The target is the antitoxin component of a HicB family toxin-antitoxin system.

Target sequence: MIKSTNIMIISGHPASVVYESEIKAFRGQFLDVNGYCDFVADSIDGLQKEGAISLTEFIETCVEEGISPFKEEDKLKAFTLRYPAWLEARLNATVAAHAISKNQFIVQLLERELVTR

Starting nanobody, numbered sequentially along the chain: QLQLVESGGGLVQAGGSLRLSCTASGFTFAMGWFRQGPGKEREFVASIYSFGGSTYYADSVKGRFTISRDNAKNTLYLQMNSLKSEDTAVYYCAAGARGFLPNIDKEKRYHYWGKGTRVTVSS

Modelled complex:
């Protein structure tokens, strides 16, 4: 398949554009939204128009539901971790062996246990 | 202006199966099934997005119903297995205008509706 991934900026937001042979049209997909915000058209002008309409409807729906329409950059959360003293030596040895911080190690443990399960 | 036409409803014995179809007059991204039983409010059954294959089901039908679609034919399907008397309802095909959001089980997210097809499950 000949497929070219192009980025258009529509209403200030990036959208990828691909040709979808199944429907014989170009499909645009906004990259920075919390959900799906897609549009189809046969032309660049059509993609701009349909993309703007789709984004407007998406934002309006998000506002009605109290949902942030756009993905935020990674925001860090913080809490104080208190742990038994016997773990300290093992934690220090482990992070030193991997050349990472305690914070990085704990985040990797959380990702391993919460995302891949 | 999008038109949706359902078919495949009928009378079936409990434990049996039916397959509903809905033909759309043009392409749409999100499609779904809703149903309204006697004396009840219309409720969400299942939904599907055209690309990526994301599907969503009401808890009451998970494992028994399978939603699918054929994008080239603009046709939505609902395979209903292990039917129960509480599945008796008019089943409506619904389609969204533009996008697909969280809370896809809300009627107000769907701009186009079919007239419905009746499913009766006898005990």

All structures and outcomes here are computed predictions, not measurements.

The first trial is G99I, in the binder's CDR3 loop, where Gly99 only grazes target Tyr36. The variant is predicted to bind better and becomes the current lead. Ile99 rests against target Cys37 and the helix residues Glu57, Phe58 and Thr61, probably covering a partly hydrophobic patch that glycine leaves open.

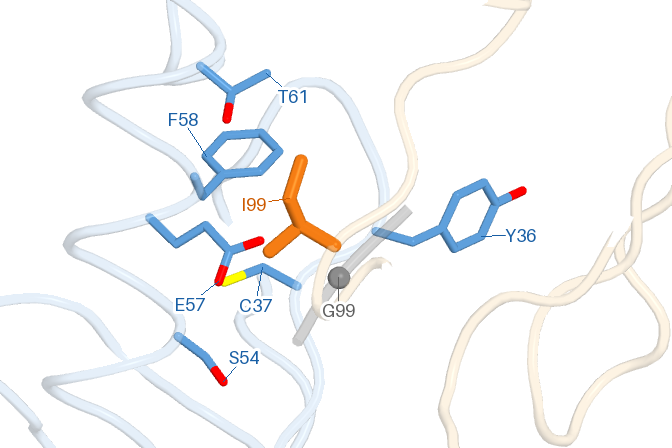
G99I, with the old residue gray, the new one orange, and target residues including Cys37, Glu57, Phe58 and Thr61 blue. Here and below, any dashes link polar atoms that lie close in one sampled model; the discussion ignores those that don't recur across predictions.

Next comes R98Y/K108R, also in CDR3. Binder Arg98 forms a salt bridge with target Glu50, hydrogen-bonds to Ser54 and lies along Ile53 and Glu57, while Lys108 pairs with target Glu64 and Glu65. These mutations hurt predicted binding badly, and no reliable pose emerges. Position 108 stays positive, so losing the charge of Arg98 beside an acidic helix is the likelier cause.

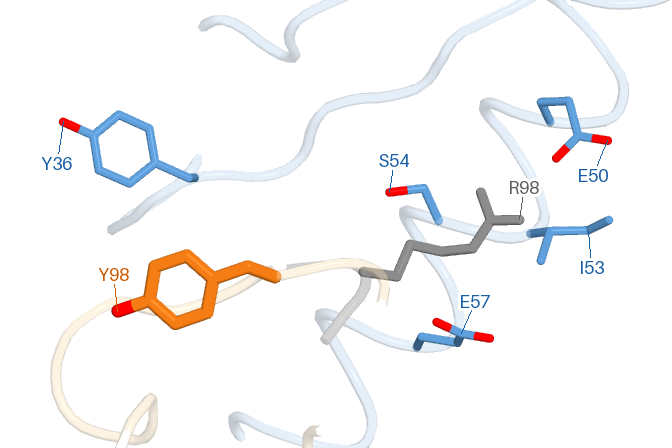
R98Y beside target Glu50, Ile53, Ser54 and Glu57.

F51K/R98Y combines the same arginine replacement with a change in CDR2, where Phe51 touches target Glu20, Ile23 and Arg27. If we introduce both, we expect much looser binding. Again the binder cannot be placed with confidence. Suspicion falls on the shared R98Y, although neither trial tests it alone.

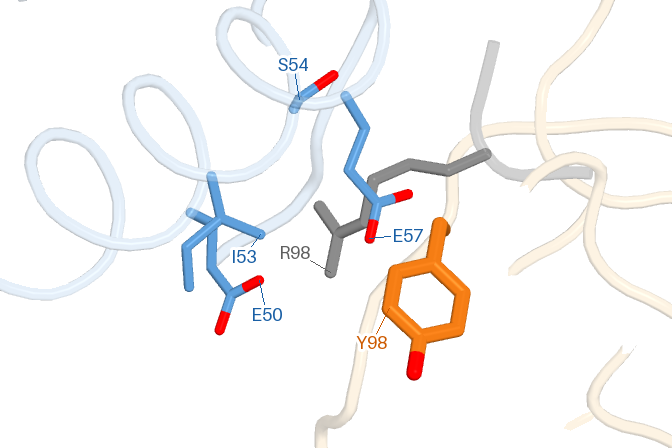
R98Y and the target helix residues Glu50, Ile53, Ser54 and Glu57.

P102I replaces a CDR3 proline that rests on target Tyr36. Modelled binding is compromised, so the proline stays. Ile102 merely brushes target Asn34 and Ile67, and binder Arg98 loses hydrogen bonds while gaining a salt bridge to target Glu57. In this loop, the isoleucine apparently finds no surface to make up for the lost packing.

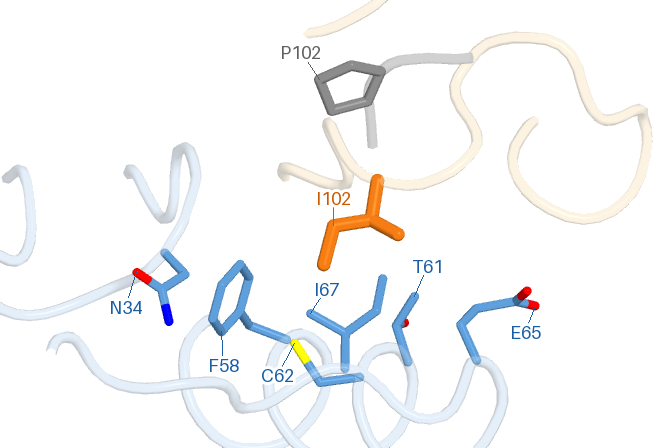
P102I near target Asn34, Phe58, Thr61 and Ile67, with the old binder overlaid on the new pose.

In T28A/I99G/P102I/I104L, Ile99 starts on the patch around target Phe58 and Pro102 on target Tyr36. Binder Thr28 has no stable contact, and Ile104 skims target Ile67. Predicted binding improves, and all four mutations enter the current lead.

The pose shifts: Gly99 makes a backbone-to-backbone hydrogen bond with the target strand at Asp38, and Ile102 settles on target Phe58, Thr61 and Ile67. Isoleucines at 99 and 102 may compete for one patch, which would explain why P102I fares differently here. The contributions of T28A and I104L are not separated.

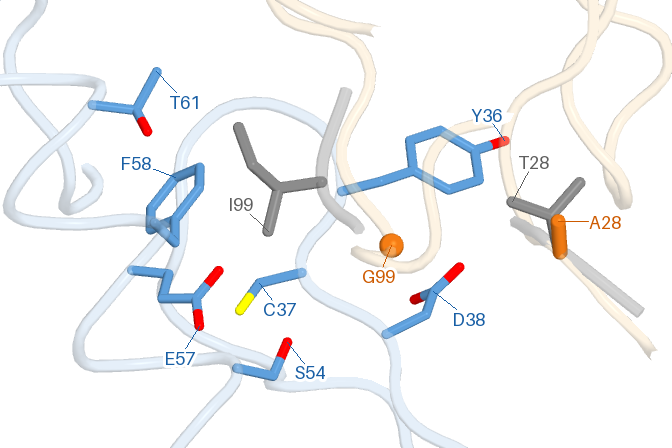
I99G and T28A, with target residues including Asp38, Phe58 and Thr61.

I102P puts proline back where the isoleucine now meets target Phe58, Thr61 and Ile67. This variant is predicted to be far less able to bind. Pro102 makes no lasting contact, and neighbouring Phe100 and Leu101 lose packing too. This single mutation shows that Ile102 matters in the present loop, probably as an anchor for its neighbours, and we keep it.

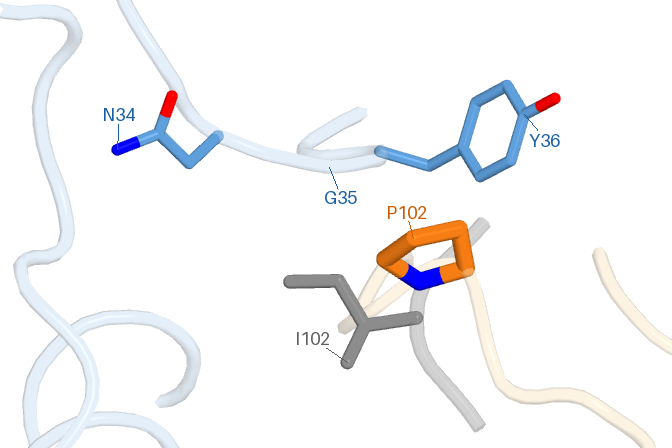
I102P near target Asn34, Gly35 and Tyr36, with the old binder overlaid on the new pose.

S50Y/G52D alters CDR2, where Ser50 has no stable partner and Gly52 grazes target Tyr36. The pair helps computed binding and joins the current lead. Tyr50 hydrogen-bonds to target Glu22 and leans on Ile23, while Asp52 lies against target Tyr36 and hydrogen-bonds to it. Both larger side chains reach target loops, so either or both could supply the gain.

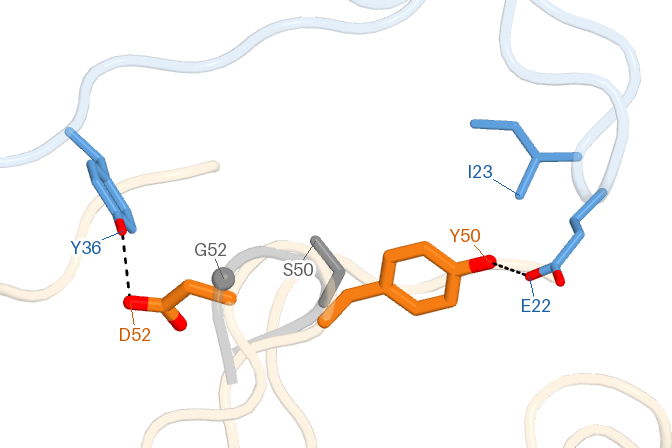
S50Y and G52D with target Glu22, Ile23 and Tyr36.

D105S removes a CDR3 charge that has no regular contact with the target. If we introduce it, we expect roughly steady binding, and the current lead stands. Ser105 is equally uninvolved. Binder Lys106 and Arg109 gain salt bridges to target Glu65, a reminder that extra contacts need not bring a net benefit.

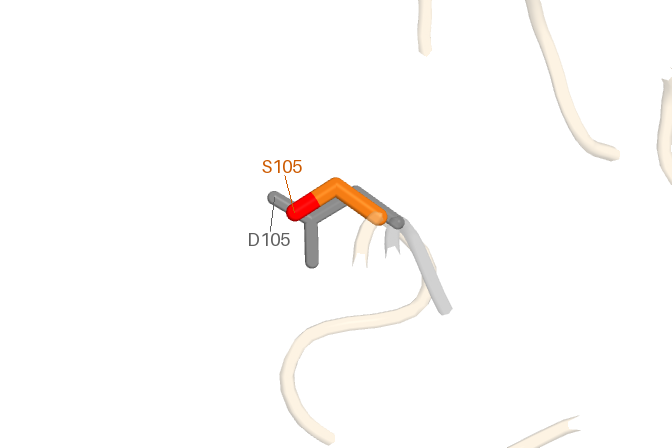
D105S, with no target residue near enough to draw.

H111S changes a histidine at the end of CDR3 that does not engage the target. Predicted binding is essentially untouched, and His111 stays. Serine makes no stable contact either, which suggests that this position lies outside the interface.

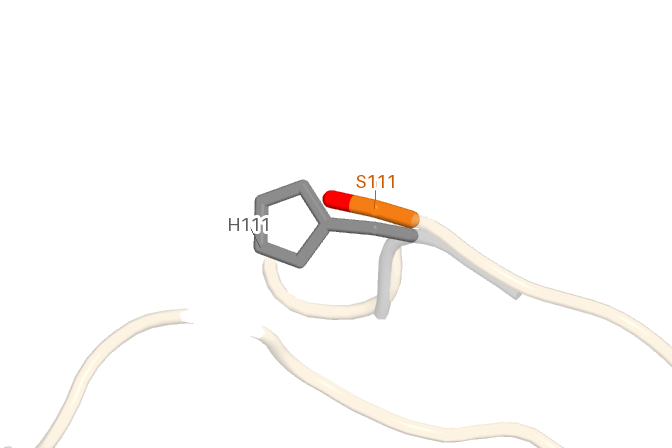
H111S, with no target residue within drawing range.

A30V/K108Y changes Ala30 in CDR1, which has no settled contact, and Lys108, which pairs with target Glu64. Predicted binding improves, and both mutations are carried forward. Val30 still finds no partner, Tyr108 only brushes target Thr61, and binder Arg98 gains a hydrogen bond to target Ser54. These contacts do not clearly explain the gain.

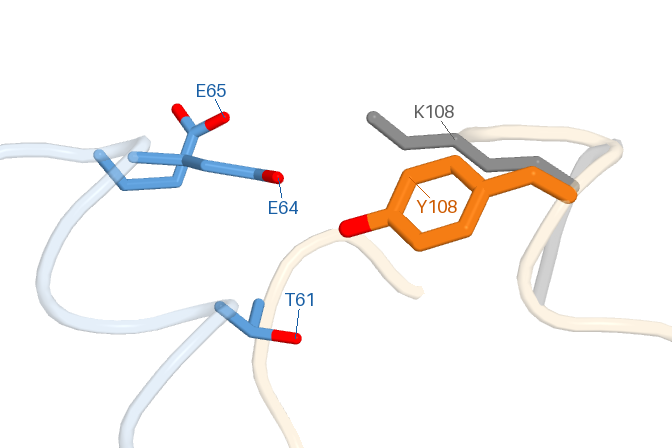
K108Y near target Thr61, Glu64 and Glu65.

In Y49W/Y108K, binder Tyr49 starts against target Tyr36 with a hydrogen bond to Asp38, and Tyr108 lightly touches target Thr61. The variant is predicted to bind less well and is set aside. Lys108 recovers its salt bridge to target Glu64, but Trp49 scarcely reaches Asp38. A bulkier ring without the hydroxyl may fit poorly, though the reversal at 108 could also contribute.

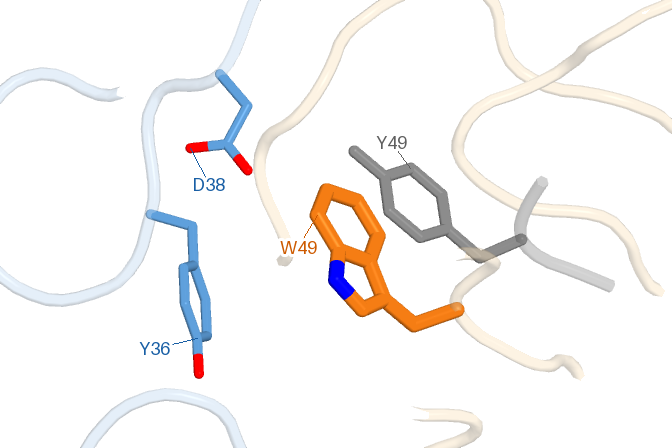
Y49W beside target Tyr36 and Asp38.

F29Y/Y49E/G99R/L101V spans all three binding loops. Phe29 lies on the target strand at Asp38, Phe39 and Val40, Tyr49 and Gly99 hydrogen-bond to target Asp38, and Leu101 touches target Tyr36. The combination severely hurts computed binding and leaves no trustworthy pose. Glu49 might repel Asp38, and Arg99 might crowd the backbone pairing, but we cannot apportion the loss.

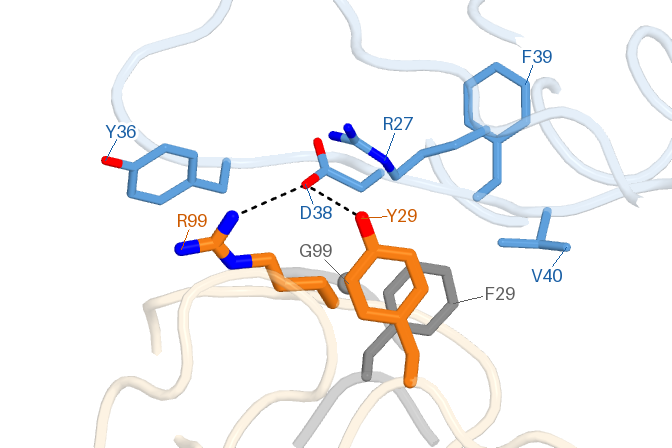
F29Y and G99R with target Arg27, Tyr36, Asp38, Phe39 and Val40.

D52G/A97G removes the side chains of Asp52, which hydrogen-bonds to target Tyr36, and Ala97, which has no stable contact. With both mutations, we expect much looser binding. Neither glycine engages the target, and binder Arg98 loses its hydrogen bond to target Ser54. The missing Tyr36 contact and a more flexible CDR3 are both plausible causes.

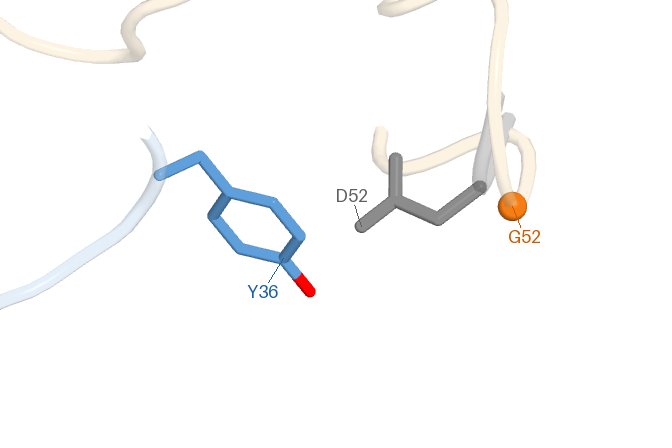
D52G beside target Tyr36.

F29L/Y49W replaces the binder rings that lie on target Asp38 to Val40 and beside target Tyr36, respectively. Modelled binding is heavily compromised, with no dependable pose. The loss is larger than in the earlier trial containing Y49W, hinting that leucine cannot cover the strand as flat Phe29 does.

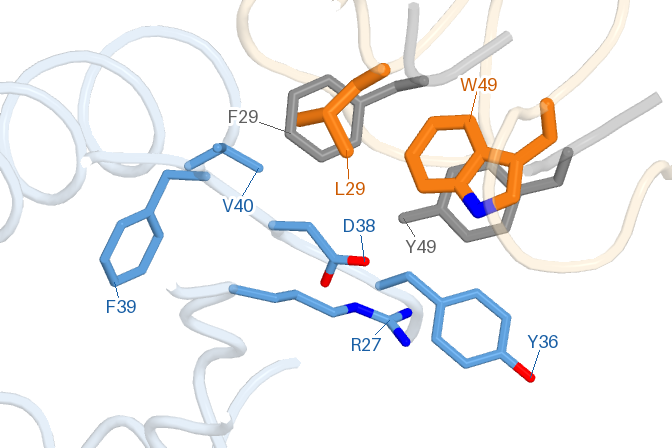
F29L and Y49W with target Arg27, Tyr36, Asp38, Phe39 and Val40.

F29Y/G99E adds a hydroxyl to the ring on that strand and a side chain to the glycine paired with target Asp38. Relative to the current lead, predicted binding deteriorates sharply, and the binder's placement is uncertain. Glutamate may be repelled by target Asp38 and Glu57, or the hydroxyl may disturb packing. Bulk at 99 is not always harmful, since isoleucine helps in the earlier pose.

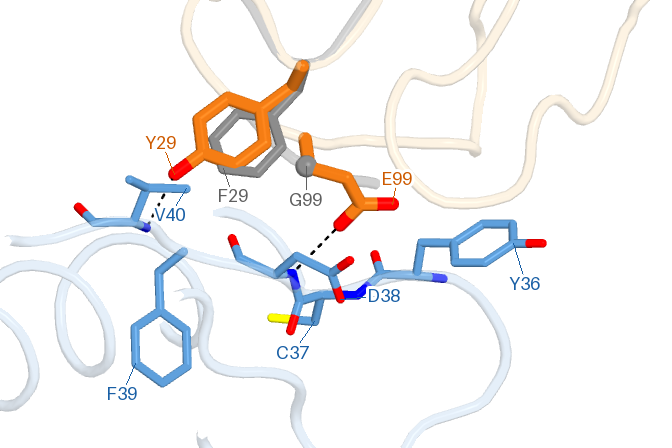
F29Y and G99E along target Tyr36 to Val40.

Y49R changes only the tyrosine that touches target Tyr36 and hydrogen-bonds to Asp38. The variant is predicted to be far less able to bind. Arg49 keeps contact with Tyr36 and forms a salt bridge with Asp38, but it also approaches target Arg27. Repulsion between like charges, together with loss of the ring, probably outweighs the new pairing.

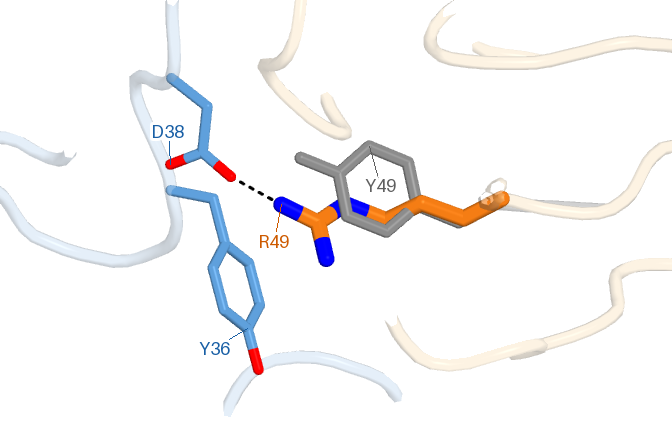
Y49R beside target Tyr36 and Asp38, with the old binder overlaid on the new pose.

D52L/R98M makes two charged residues nonpolar. Asp52 hydrogen-bonds to target Tyr36, while Arg98 pairs with target Glu50 and Glu57 and hydrogen-bonds to Ser54. The mutations greatly hurt predicted binding. In a shifted pose, Leu52 touches target Tyr36 and Met98 touches Ile53 and Glu57, but those polar bonds are gone. Packing alone seems a poor substitute.

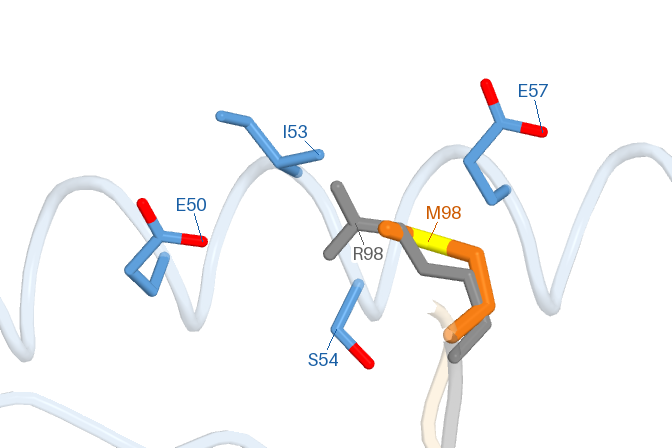
R98M beside target Glu50, Ile53, Ser54 and Glu57.

In Y50G/F51E/D52W/N103I, binder Tyr50 initially meets target Glu22 and Ile23, Phe51 meets Glu20 and Arg27, Asp52 meets Tyr36, and Asn103 hydrogen-bonds to Glu65. If we introduce all four, we expect far looser binding. No convincing pose is found, so the cause is unclear, though lost hydrogen bonds and a new acid near target Glu20 are candidates.

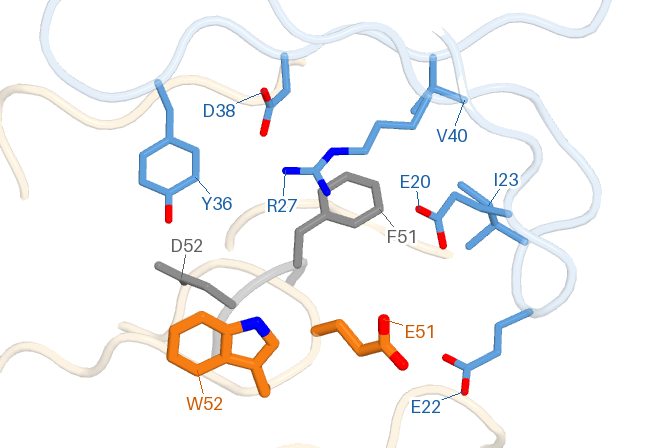
F51E and D52W near target Glu20, Glu22, Arg27 and Tyr36, with the variant overlaid on the earlier design's pose.

The best design overall is the current lead, T28A/A30V/S50Y/G52D/P102I/I104L/K108Y, with the original glycine back at 99. It has a confidently modelled interface and is predicted to bind far better than the starting nanobody.

Final sequence: QLQLVESGGGLVQAGGSLRLSCTASGFAFVMGWFRQGPGKEREFVASIYYFDGSTYYADSVKGRFTISRDNAKNTLYLQMNSLKSEDTAVYYCAAGARGFLINLDKEYRYHYWGKGTRVTVSS

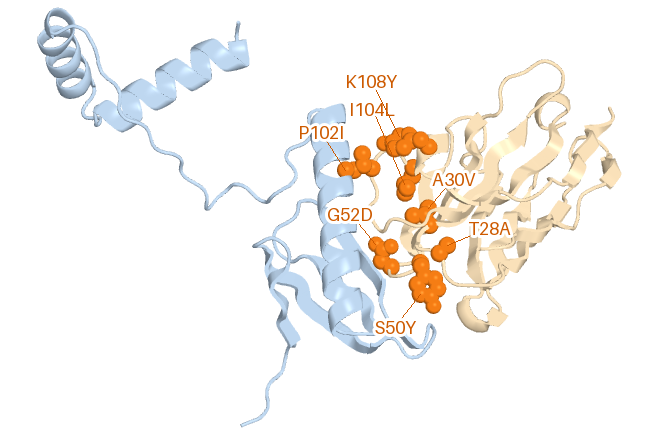
The final complex, with the target pale blue, the binder pale orange, and side chains that differ from the start as orange spheres.

For this target, the predictions favor a CDR3 that engages both helix and strand. Position 98 suits arginine, whose long, positive side chain reaches target Glu50, Ser54 and Glu57. Glycine at 99 pairs its backbone with target Asp38, while hydrophobic Phe100 and Ile102 cover the area around target Phe58 and Thr61. Leu101 rests on target Tyr36, and polar Asn103 bonds to target Glu65.

In the other loops, the predictions favor aromatic rings: Phe27 and Phe29 around target Val40, Tyr49 at target Tyr36 and Asp38, Tyr50 at target Glu22 and Ile23, and Phe51 at target Glu20 and Arg27. Position 52 appears to suit a hydrogen-bond partner for target Tyr36, such as aspartate.

They argue against arginine at 49, proline at 102 alongside Gly99, and isoleucine at both 99 and 102. With less certainty, because these mutations come in combinations, they also discourage neutralizing 98, charging 51 or 99, and replacing Phe29, Tyr49 or Asp52.